The starting design is a 117-residue nanobody that lays its three CDR loops across a mostly helical face of a phage tail assembly protein from Pseudomonas, while its framework meets the target's C-terminal tail. Every structure here is a prediction and every outcome comes from scoring a predicted interface, so nothing is measured.

Target: MTQVTGNNETTPLPSWIVLTDSGAIITLKYPVEINTVKVDKVTMRAPCVRDTRAAAAAANGSPEAHELHLFCSLIEAGRDDLDQMKQRDYRRLQEGYFRLVEEDEL

Starting binder: EVQLVESGGGLVQPGRSLTLSCAASGFDSGYYLTGWYRQAPGKQRELVAAIVLTYPNYADSVKGRFTISRDNAKNSIYLQMNSLRPEDTALYYCAAKDLLTGSGRYWGQGTQVTVSS

Predicted complex (target, then binder):
Amino acid sequence: MTQVTGNNETTPLPSWIVLTDSGAIITLKYPVEINTVKVDKVTMRAPCVRDTRAAAAAANGSPEAHELHLFCSLIEAGRDDLDQMKQRDYRRLQEGYFRLVEEDEL
Amino acid sequence: EVQLVESGGGLVQPGRSLTLSCAASGFDSGYYLTGWYRQAPGKQRELVAAIVLTYPNYADSVKGRFTISRDNAKNSIYLQMNSLRPEDTALYYCAAKDLLTGSGRYWGQGTQVTVSS
Repeated sequence: MTQVTGNNETTPLPSWIVLTDSGAIITLKYPVEINTVKVDKVTMRAPCVRDTRAAAAAANGSPEAHELHLFCSLIEAGRDDLDQMKQRDYRRLQEGYFRLVEEDEL
Repeated sequence: EVQLVESGGGLVQPGRSLTLSCAASGFDSGYYLTGWYRQAPGKQRELVAAIVLTYPNYADSVKGRFTISRDNAKNSIYLQMNSLRPEDTALYYCAAKDLLTGSGRYWGQGTQVTVSS
């Protein structure tokens, strides 16, 4: 009988994200218009240090504004495009970003 | 320069709660990826919970039971652990990474959590 060690050691990627050499491709549950084109997937660039610093400078100390500026830059979208995204899909952007900045350290 | 000191670990019975604290010094925490990791005997160190920007992230095994929080005024990071299970037994580490500079990650020394009858 094989010894079962608990199931919390395996963390497979969600079905809606594919990590690439340069970032992530994130599938949206609810298609949205980005730059006037209706899409069901977005490409998020892996942030470099410059991306992070530029968004922080634009945010004037607000972490919420920092996130929005950063995501607009990383997925090449306008603020109104993100504002119309369903919360379920915006959450996918947040999880995708986390995987781009944390996974490289594990 | 950067120091992270964990506290709050101990021996507890299954189903009980603990709060871990991480006191940080040597940096202002607003743009750090901060989190808790754990390493059980014979296993690799694994992420438990982390905050980046505005959003906390959790390992699937702790979702709904653990809550990470950050108090920027006290430069401290907390992990509230509820409904503890024997599988949560591990050495818990606080870690921080400065996202503005891209510096490497800083680690604390760890605090032991043991969940057993």

Numbering runs sequentially along each chain, not by an antibody scheme. In CDR1, binder Tyr31 rests against target Ala56 and His66, and binder Leu33 against target Val101 and Glu102. CDR2 spans the target helices that carry Glu67 and Phe98. In CDR3, binder Leu100 meets target Thr52 and Arg53. Target Glu102 takes a salt bridge from binder Arg105 and a hydrogen bond from framework Tyr37. Each variant is built on, and compared with, the best design so far, called the template.

Q: What does T101W do in CDR3?

A: The score is essentially level, and the starting design remains the template. Binder Thr101 only grazes target Val49 and Arg53, and tryptophan, for all its size, only grazes Val49. A large ring probably offers little where it finds so little to lie against.

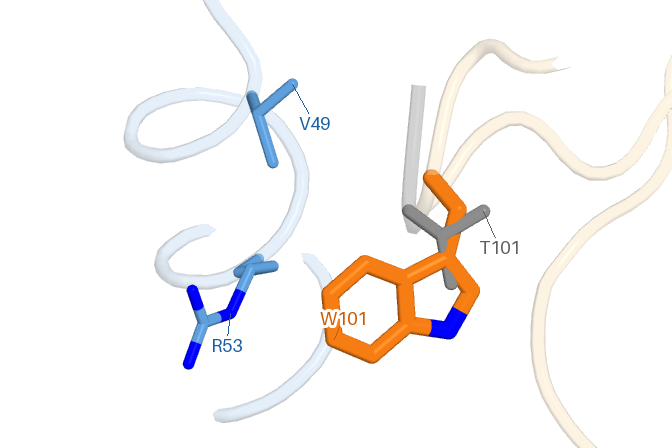
T101W near target Val49 and Arg53, with the old side chain gray, the new one orange and target residues blue. The close-ups each come from a single predicted structure, whose polar contacts are dashed; the text follows the consensus of the predictions, so the two can differ.

Q: How does L53I/L100Y fare, with one substitution in CDR2 and one in CDR3?

A: It is superior by the score and becomes the template. Binder Ile53, branched closer to the backbone than leucine, keeps target His66, Glu67 and Tyr97 and adds Pro63. Binder Tyr100 preserves the backbone hydrogen bond to target Arg53 and trades contact with Thr52 for Ala56. Next door, binder Leu99 gains a backbone hydrogen bond to target Thr52 and contact with Val101. Both loops seem to fit more closely, but this variant cannot divide the credit.

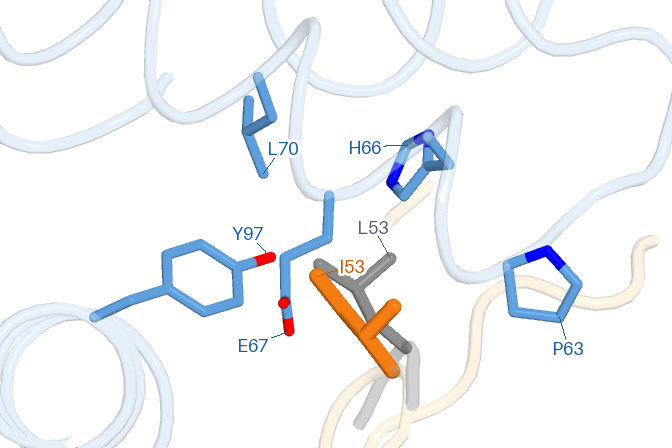
L53I among target Pro63, His66, Glu67, Leu70 and Tyr97.

Q: What about Y31I/G102L, which puts aliphatic side chains into CDR1 and CDR3?

A: Predicted affinity hardly moves, so the template stays. Binder Tyr31 lies against target Thr52, Ala56 and His66, whereas isoleucine finds no lasting partner. Binder Leu102 settles onto target Val49 and Thr52, where glycine only brushed Val49, and the nanobody shifts. A gain in one loop may be cancelling a loss in the other.

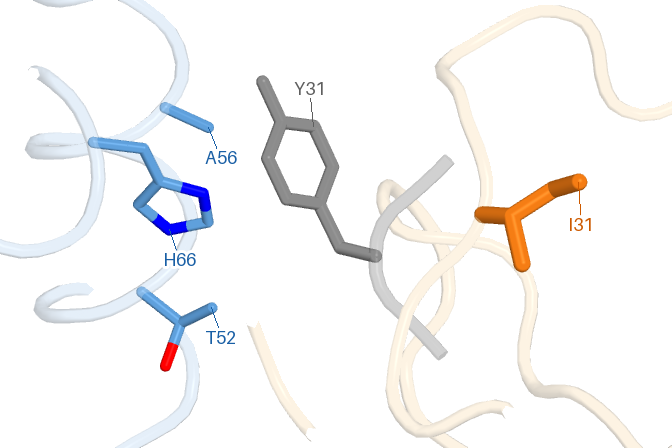
Y31I beside target Thr52, Ala56 and His66.

Q: G30Y/Y100M adds a ring to CDR1 and takes one from CDR3. What is the net effect?

A: The calculation has no clear preference, and neither substitution is kept. Binder Tyr30 reaches target Gly61, Pro63 and His66, which glycine did not engage. Binder Met100 retains the backbone hydrogen bond to target Arg53 and touches Thr52 as well as Arg53 and Ala56. The contacts alone do not explain why the wider footprint brings no benefit.

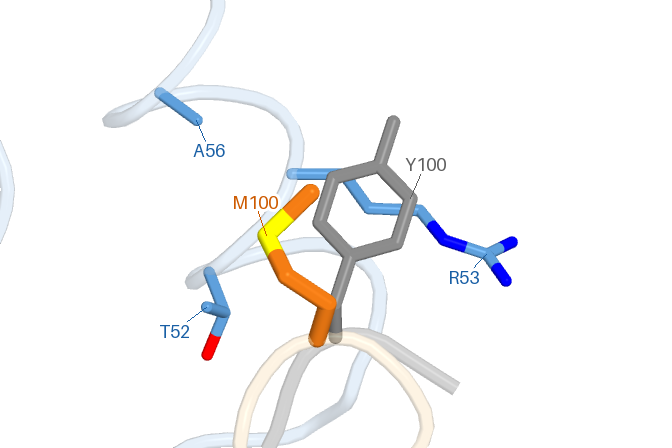
Y100M beside target Thr52, Arg53 and Ala56.

Q: What happens when L33A shortens a CDR1 side chain?

A: The modelled interface deteriorates, and leucine stays. Binder Leu33 touches target Phe98, Val101 and Glu102, and alanine's methyl group holds none of them. Binder Leu99 also loses its grip on target Thr52 and Val101. New contacts arise elsewhere, but they apparently cannot replace a leucine covering this largely nonpolar patch.

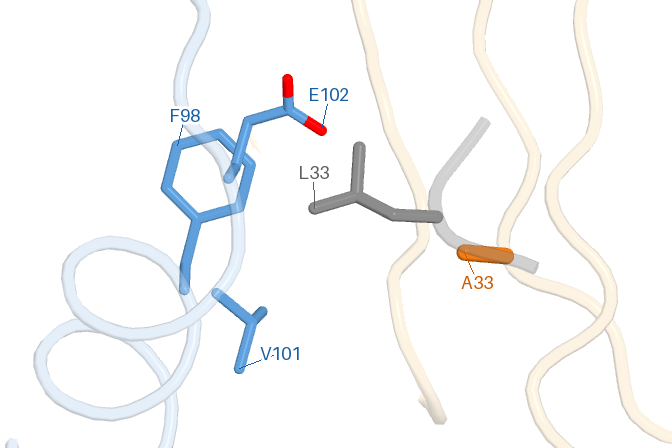
L33A facing target Phe98, Val101 and Glu102.

Q: And Y31N, a small amide in place of the CDR1 ring?

A: Predicted affinity decreases sharply, so the template is unchanged. Binder Asn31 keeps none of tyrosine's contacts with target Thr52, Ala56 and His66. The nanobody moves, and binder Tyr100 loses its backbone hydrogen bond to target Arg53. Isoleucine gave up the same local contacts without this penalty, perhaps because it came with G102L.

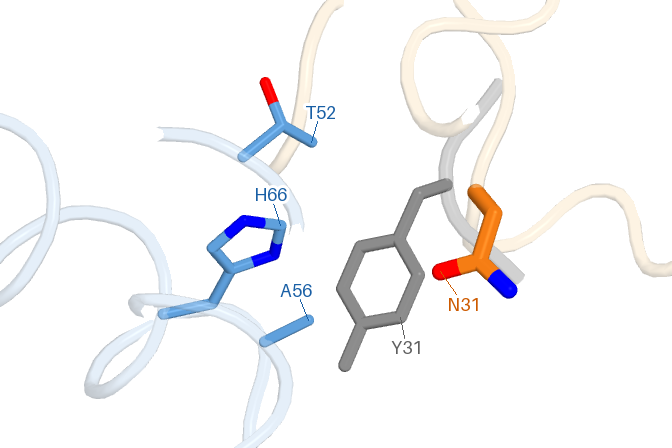
Y31N with target Thr52, Ala56 and His66.

Q: Y31F keeps that ring and removes only its hydroxyl. How does it compare?

A: It is inferior by the score, though less so than asparagine, and Tyr31 is retained. Binder Phe31 still meets target Ala56 and His66 but no longer Thr52. The pose changes, and the backbone hydrogen bond from binder Leu99 to that threonine disappears. The ring seems to do part of the work, with the hydroxyl helping to seat the binder near target Thr52.

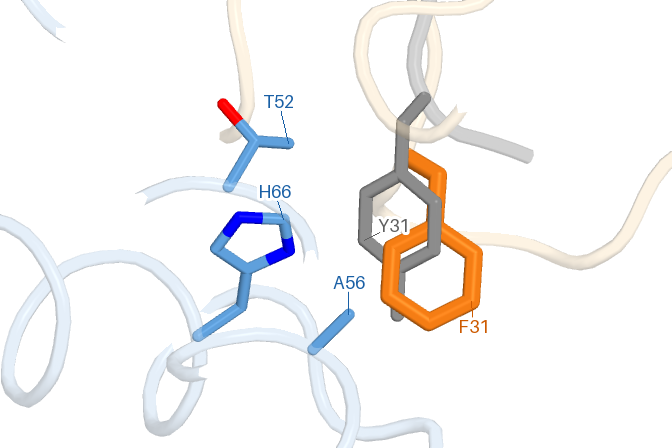
Y31F with target Thr52, Ala56 and His66.

Q: What does V52F do where CDR2 faces the target's aromatic residues?

A: It is strongly disfavored by the calculation and is dropped. Binder Val52 sits against both target Tyr97 and Phe98, while phenylalanine keeps only Tyr97. As the nanobody shifts, binder Leu47 leaves target Phe98, and binder Tyr37 swaps its hydrogen bond from target Glu102 to Asp104. The ring is probably too bulky for the space that valine fills.

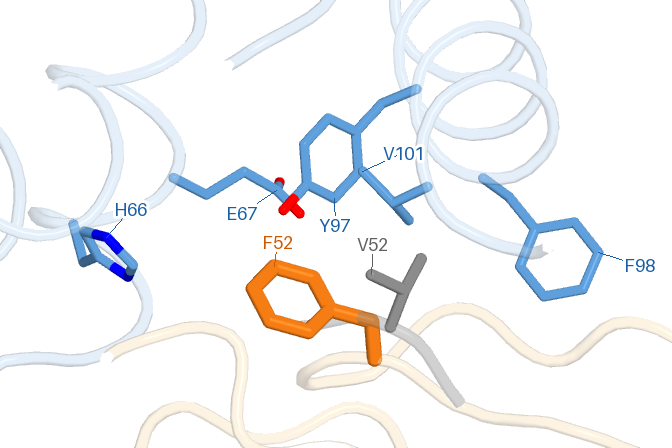
V52F among target His66, Glu67, Tyr97, Phe98 and Val101.

Q: Staying in CDR2, what follows from A50F/Y55H?

A: The pair is predicted to weaken binding greatly, and the template stands. In the template, binder Ala50 touches target Phe98 and binder Tyr55 touches target Gln94. The variant cannot be placed reliably on the target, so there are no new contacts to interpret. Crowding at position 50 is plausible, but either substitution could contribute.

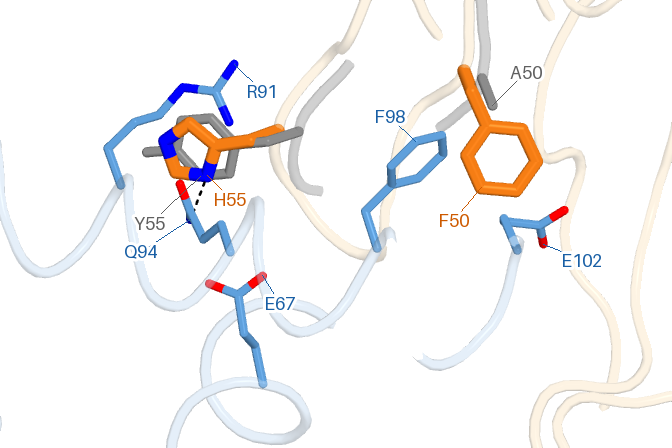
A50F/Y55H with target Glu67, Arg91, Gln94, Phe98 and Glu102.

Q: What does A50Y do on its own?

A: This variant is far inferior by the score, so alanine stays. Again no trustworthy arrangement of the complex emerges, and here a ring at binder position 50 is enough to cause that. Alanine's methyl group already reaches target Phe98, which suggests that a large side chain has nowhere to go.

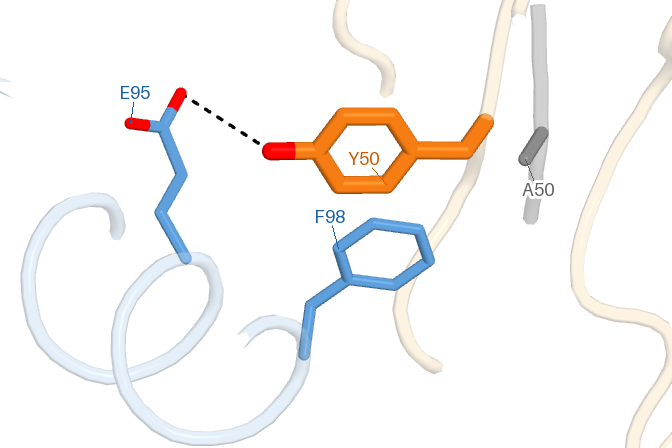
A50Y near target Glu95 and Phe98.

Q: How does V52L fare, adding a single carbon to the CDR2 valine?

A: Predicted affinity decreases, and valine is kept. Binder Leu52 holds target Tyr97 and Phe98 and even adds Val101, but the nanobody is displaced. Binder Tyr37 and Leu47 change partners as they did with V52F, and binder Lys97 loses its hydrogen bond to the backbone of target Val101. The penalty seems to grow with side-chain size here.

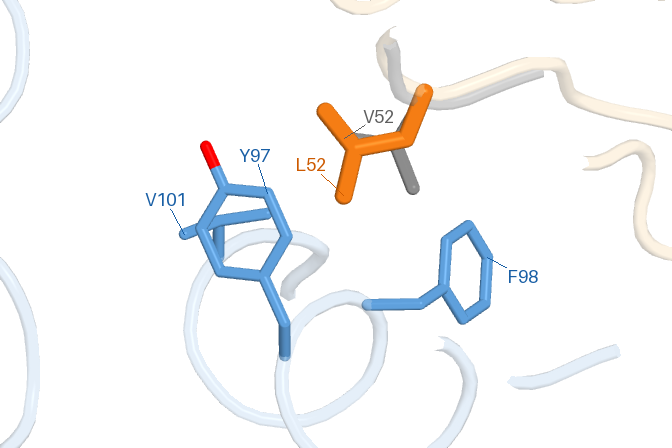
V52L against target Tyr97, Phe98 and Val101.

Q: What comes of G30I in CDR1?

A: The modelled interface improves, and this variant becomes the template. Where glycine had no stable contact, binder Ile30 lies against target Gly61 and Pro63, at the start of a helix. It probably helps by covering nonpolar surface while leaving other contacts in place. Tyrosine reached this patch too, but its pairing with Y100M may have masked a benefit.

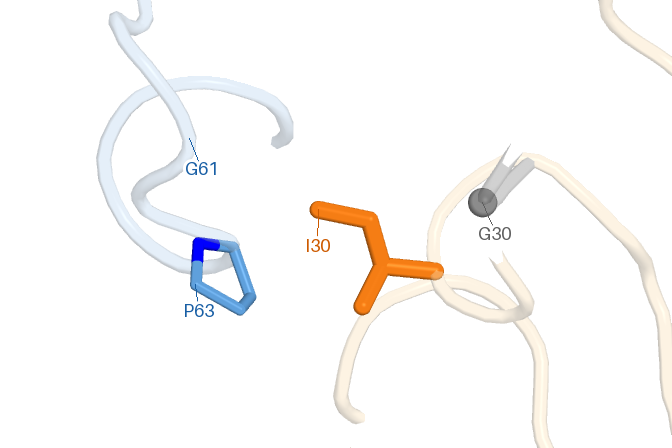
G30I beside target Gly61 and Pro63.

Q: Y100L restores the original CDR3 residue. What is the result?

A: The reversal is disfavored by the calculation, so Tyr100 carries forward. Binder Leu100 keeps the backbone hydrogen bond to target Arg53 but touches Thr52 in place of Ala56, and a salt bridge from binder Lys97 to target Asp104 is lost. Reaching Ala56, as tyrosine and methionine both do, may be what counts. This suggests that L100Y contributed to the earlier paired gain.

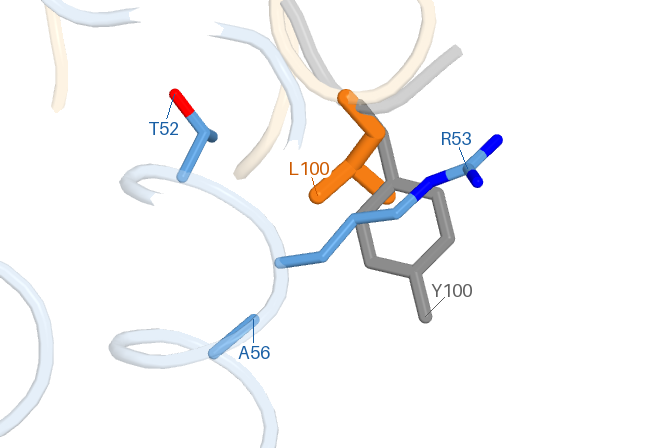
Y100L beside target Thr52, Arg53 and Ala56.

Q: What happens when Y55F removes a hydroxyl from CDR2?

A: It is predicted to strengthen binding and joins the template. Binder Tyr55 touches target Arg91 and Gln94, whereas phenylalanine lies among Glu67, Phe71, Gln94 and Tyr97. Target Arg91 now forms hydrogen bonds with binder Asn57 and the backbone of binder Pro56. With no hydroxyl needing water or a polar partner, the ring can presumably tuck in beside the target's aromatic residues. The same substitution was disfavored at binder position 31, so the surroundings matter.

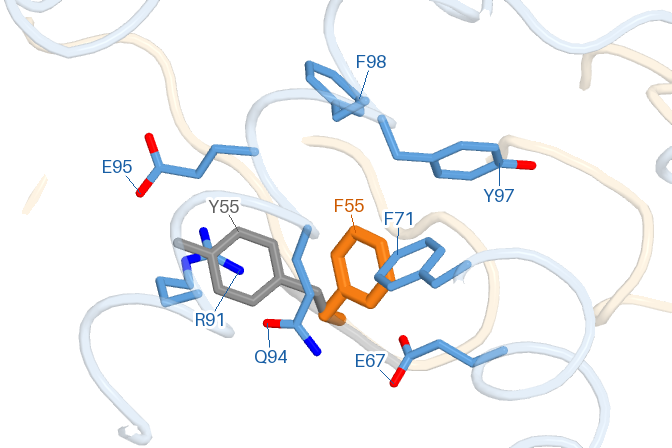
Y55F among target Glu67, Phe71, Arg91, Gln94, Glu95, Tyr97 and Phe98.

Q: How does I30L/R105P, spanning CDR1 and CDR3, compare?

A: It is inferior by the score, and both substitutions are dropped. Binder Ile30 touches target Pro63 and His66 in this template, but leucine settles on neither. Binder Pro105 contacts target Glu103 and has no charge to replace arginine's salt bridges with Glu102 and Asp104. Binder Tyr37 also loses its hydrogen bond to target Glu102. Either substitution could account for the decline.

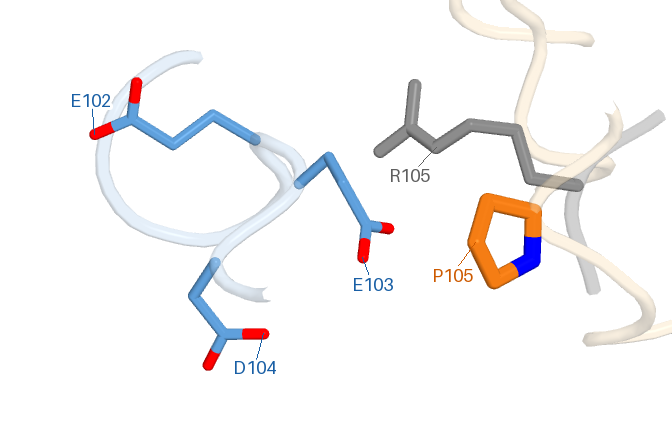
R105P near target Glu102, Glu103 and Asp104.

Q: What does P56K do by placing a positive charge in CDR2?

A: Predicted affinity is about the same, and proline stays. The backbone hydrogen bond from binder Pro56 to target Arg91 goes, and lysine finds no regular partner. Binder Phe55 leaves target Glu67, Phe71 and Tyr97 for Glu95, while binder Thr54 picks up target Glu67 and a hydrogen bond to Gln94. The loop appears to have another arrangement of similar merit.

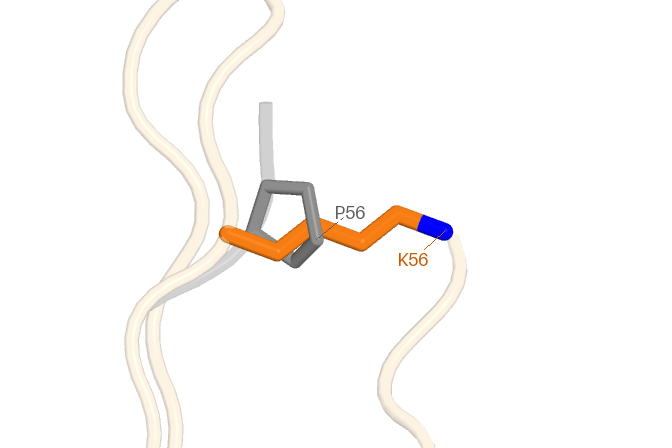
P56K, with no target residue near enough to be drawn.

Q: And N57I, a nonpolar side chain at the next position?

A: The modelled interface deteriorates, leaving the template as it is. Binder Ile57 keeps contact with target Phe98 and adds Glu95, but its side chain cannot make asparagine's hydrogen bond to Arg91. Binder Ala50 also parts from target Phe98, and binder Phe55 from target Phe71. The amide may help hold CDR2 in register.

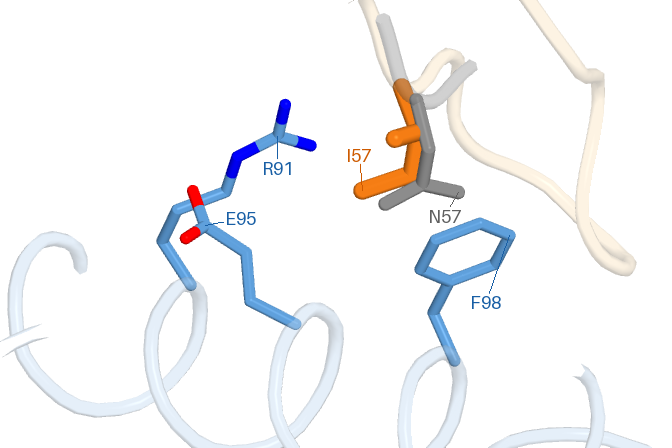
N57I with target Arg91, Glu95 and Phe98.

Q: What is the effect of K97N near the base of CDR3?

A: Predicted affinity decreases steeply, and lysine is retained. Binder Lys97 donates a hydrogen bond to the backbone of target Val101, while the shorter asparagine only skims Val101 and Glu103. The salt bridge from binder Arg105 to target Asp104 goes too. Both length and positive charge probably matter beside this acidic tail.

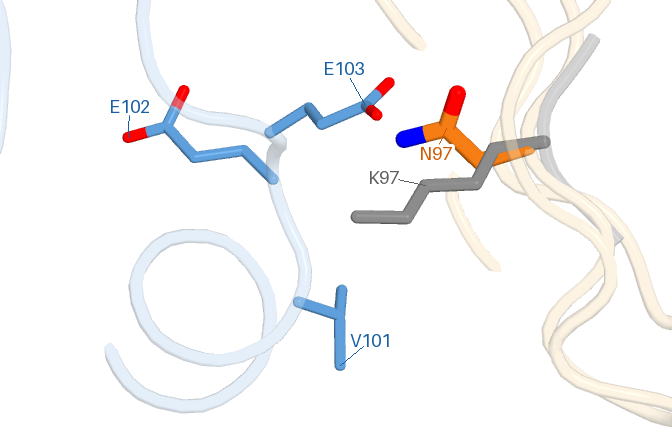
K97N near target Val101, Glu102 and Glu103.

Q: How does L99F fare, making a CDR3 leucine aromatic?

A: The calculation disfavors it heavily, and leucine stays. Binder Phe99 still touches target Val101 but loses the backbone hydrogen bond to Thr52. Binder Leu33 comes away from target Phe98 and Val101, and binder Leu47 exchanges target Phe98 for Leu106. The larger, stiffer ring seems to disturb the nonpolar center of the interface.

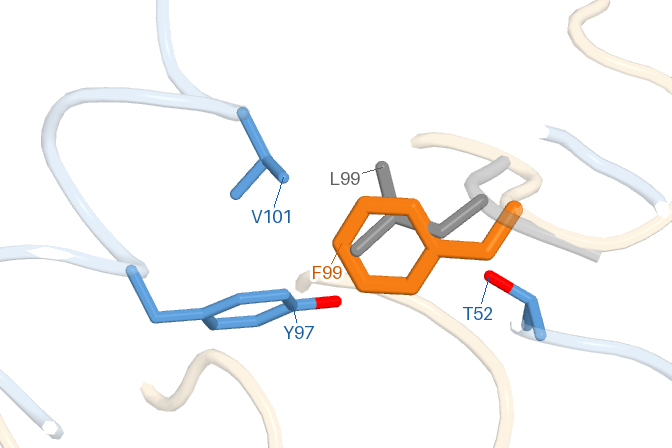
L99F with target Thr52, Tyr97 and Val101.

The best design overall is the template carrying G30I/L53I/Y55F/L100Y. It is far superior to the start by the score, although its interface is predicted with only moderate confidence.

Final binder: EVQLVESGGGLVQPGRSLTLSCAASGFDSIYYLTGWYRQAPGKQRELVAAIVITFPNYADSVKGRFTISRDNAKNSIYLQMNSLRPEDTALYYCAAKDLYTGSGRYWGQGTQVTVSS

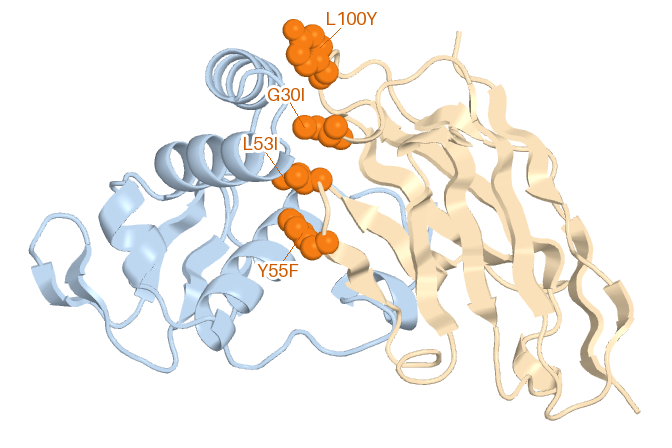
The whole final complex, with the target pale blue, the binder pale orange and the side chains that differ from the start as orange spheres.

For this target, the predictions favor a closely fitted nonpolar center over target Tyr97, Phe98 and Val101. The binder supplies it with leucines at 33 and 99, alanine at 50 and valine at 52. Around that center, they favor isoleucine at binder position 30 beside target Pro63, phenylalanine at binder position 55 near target Phe71, and tyrosines at binder positions 31 and 100 against target Ala56. Binder Ile53 also fits, though its own contribution is never isolated.

The favored polar contacts run from binder Asn57 to target Arg91, from the backbone of binder residues 99 and 100 to target Thr52 and Arg53, and from binder Tyr37, Lys97 and Arg105 to the target's acidic end, between Val101 and Asp104. On the binder, the predictions argue against aromatic rings at 50, 52 or 99, even modest enlargement of Val52, trimming Leu33 or Tyr31, making Asn57 nonpolar, and giving up the long, positively charged side chains that face the target's tail.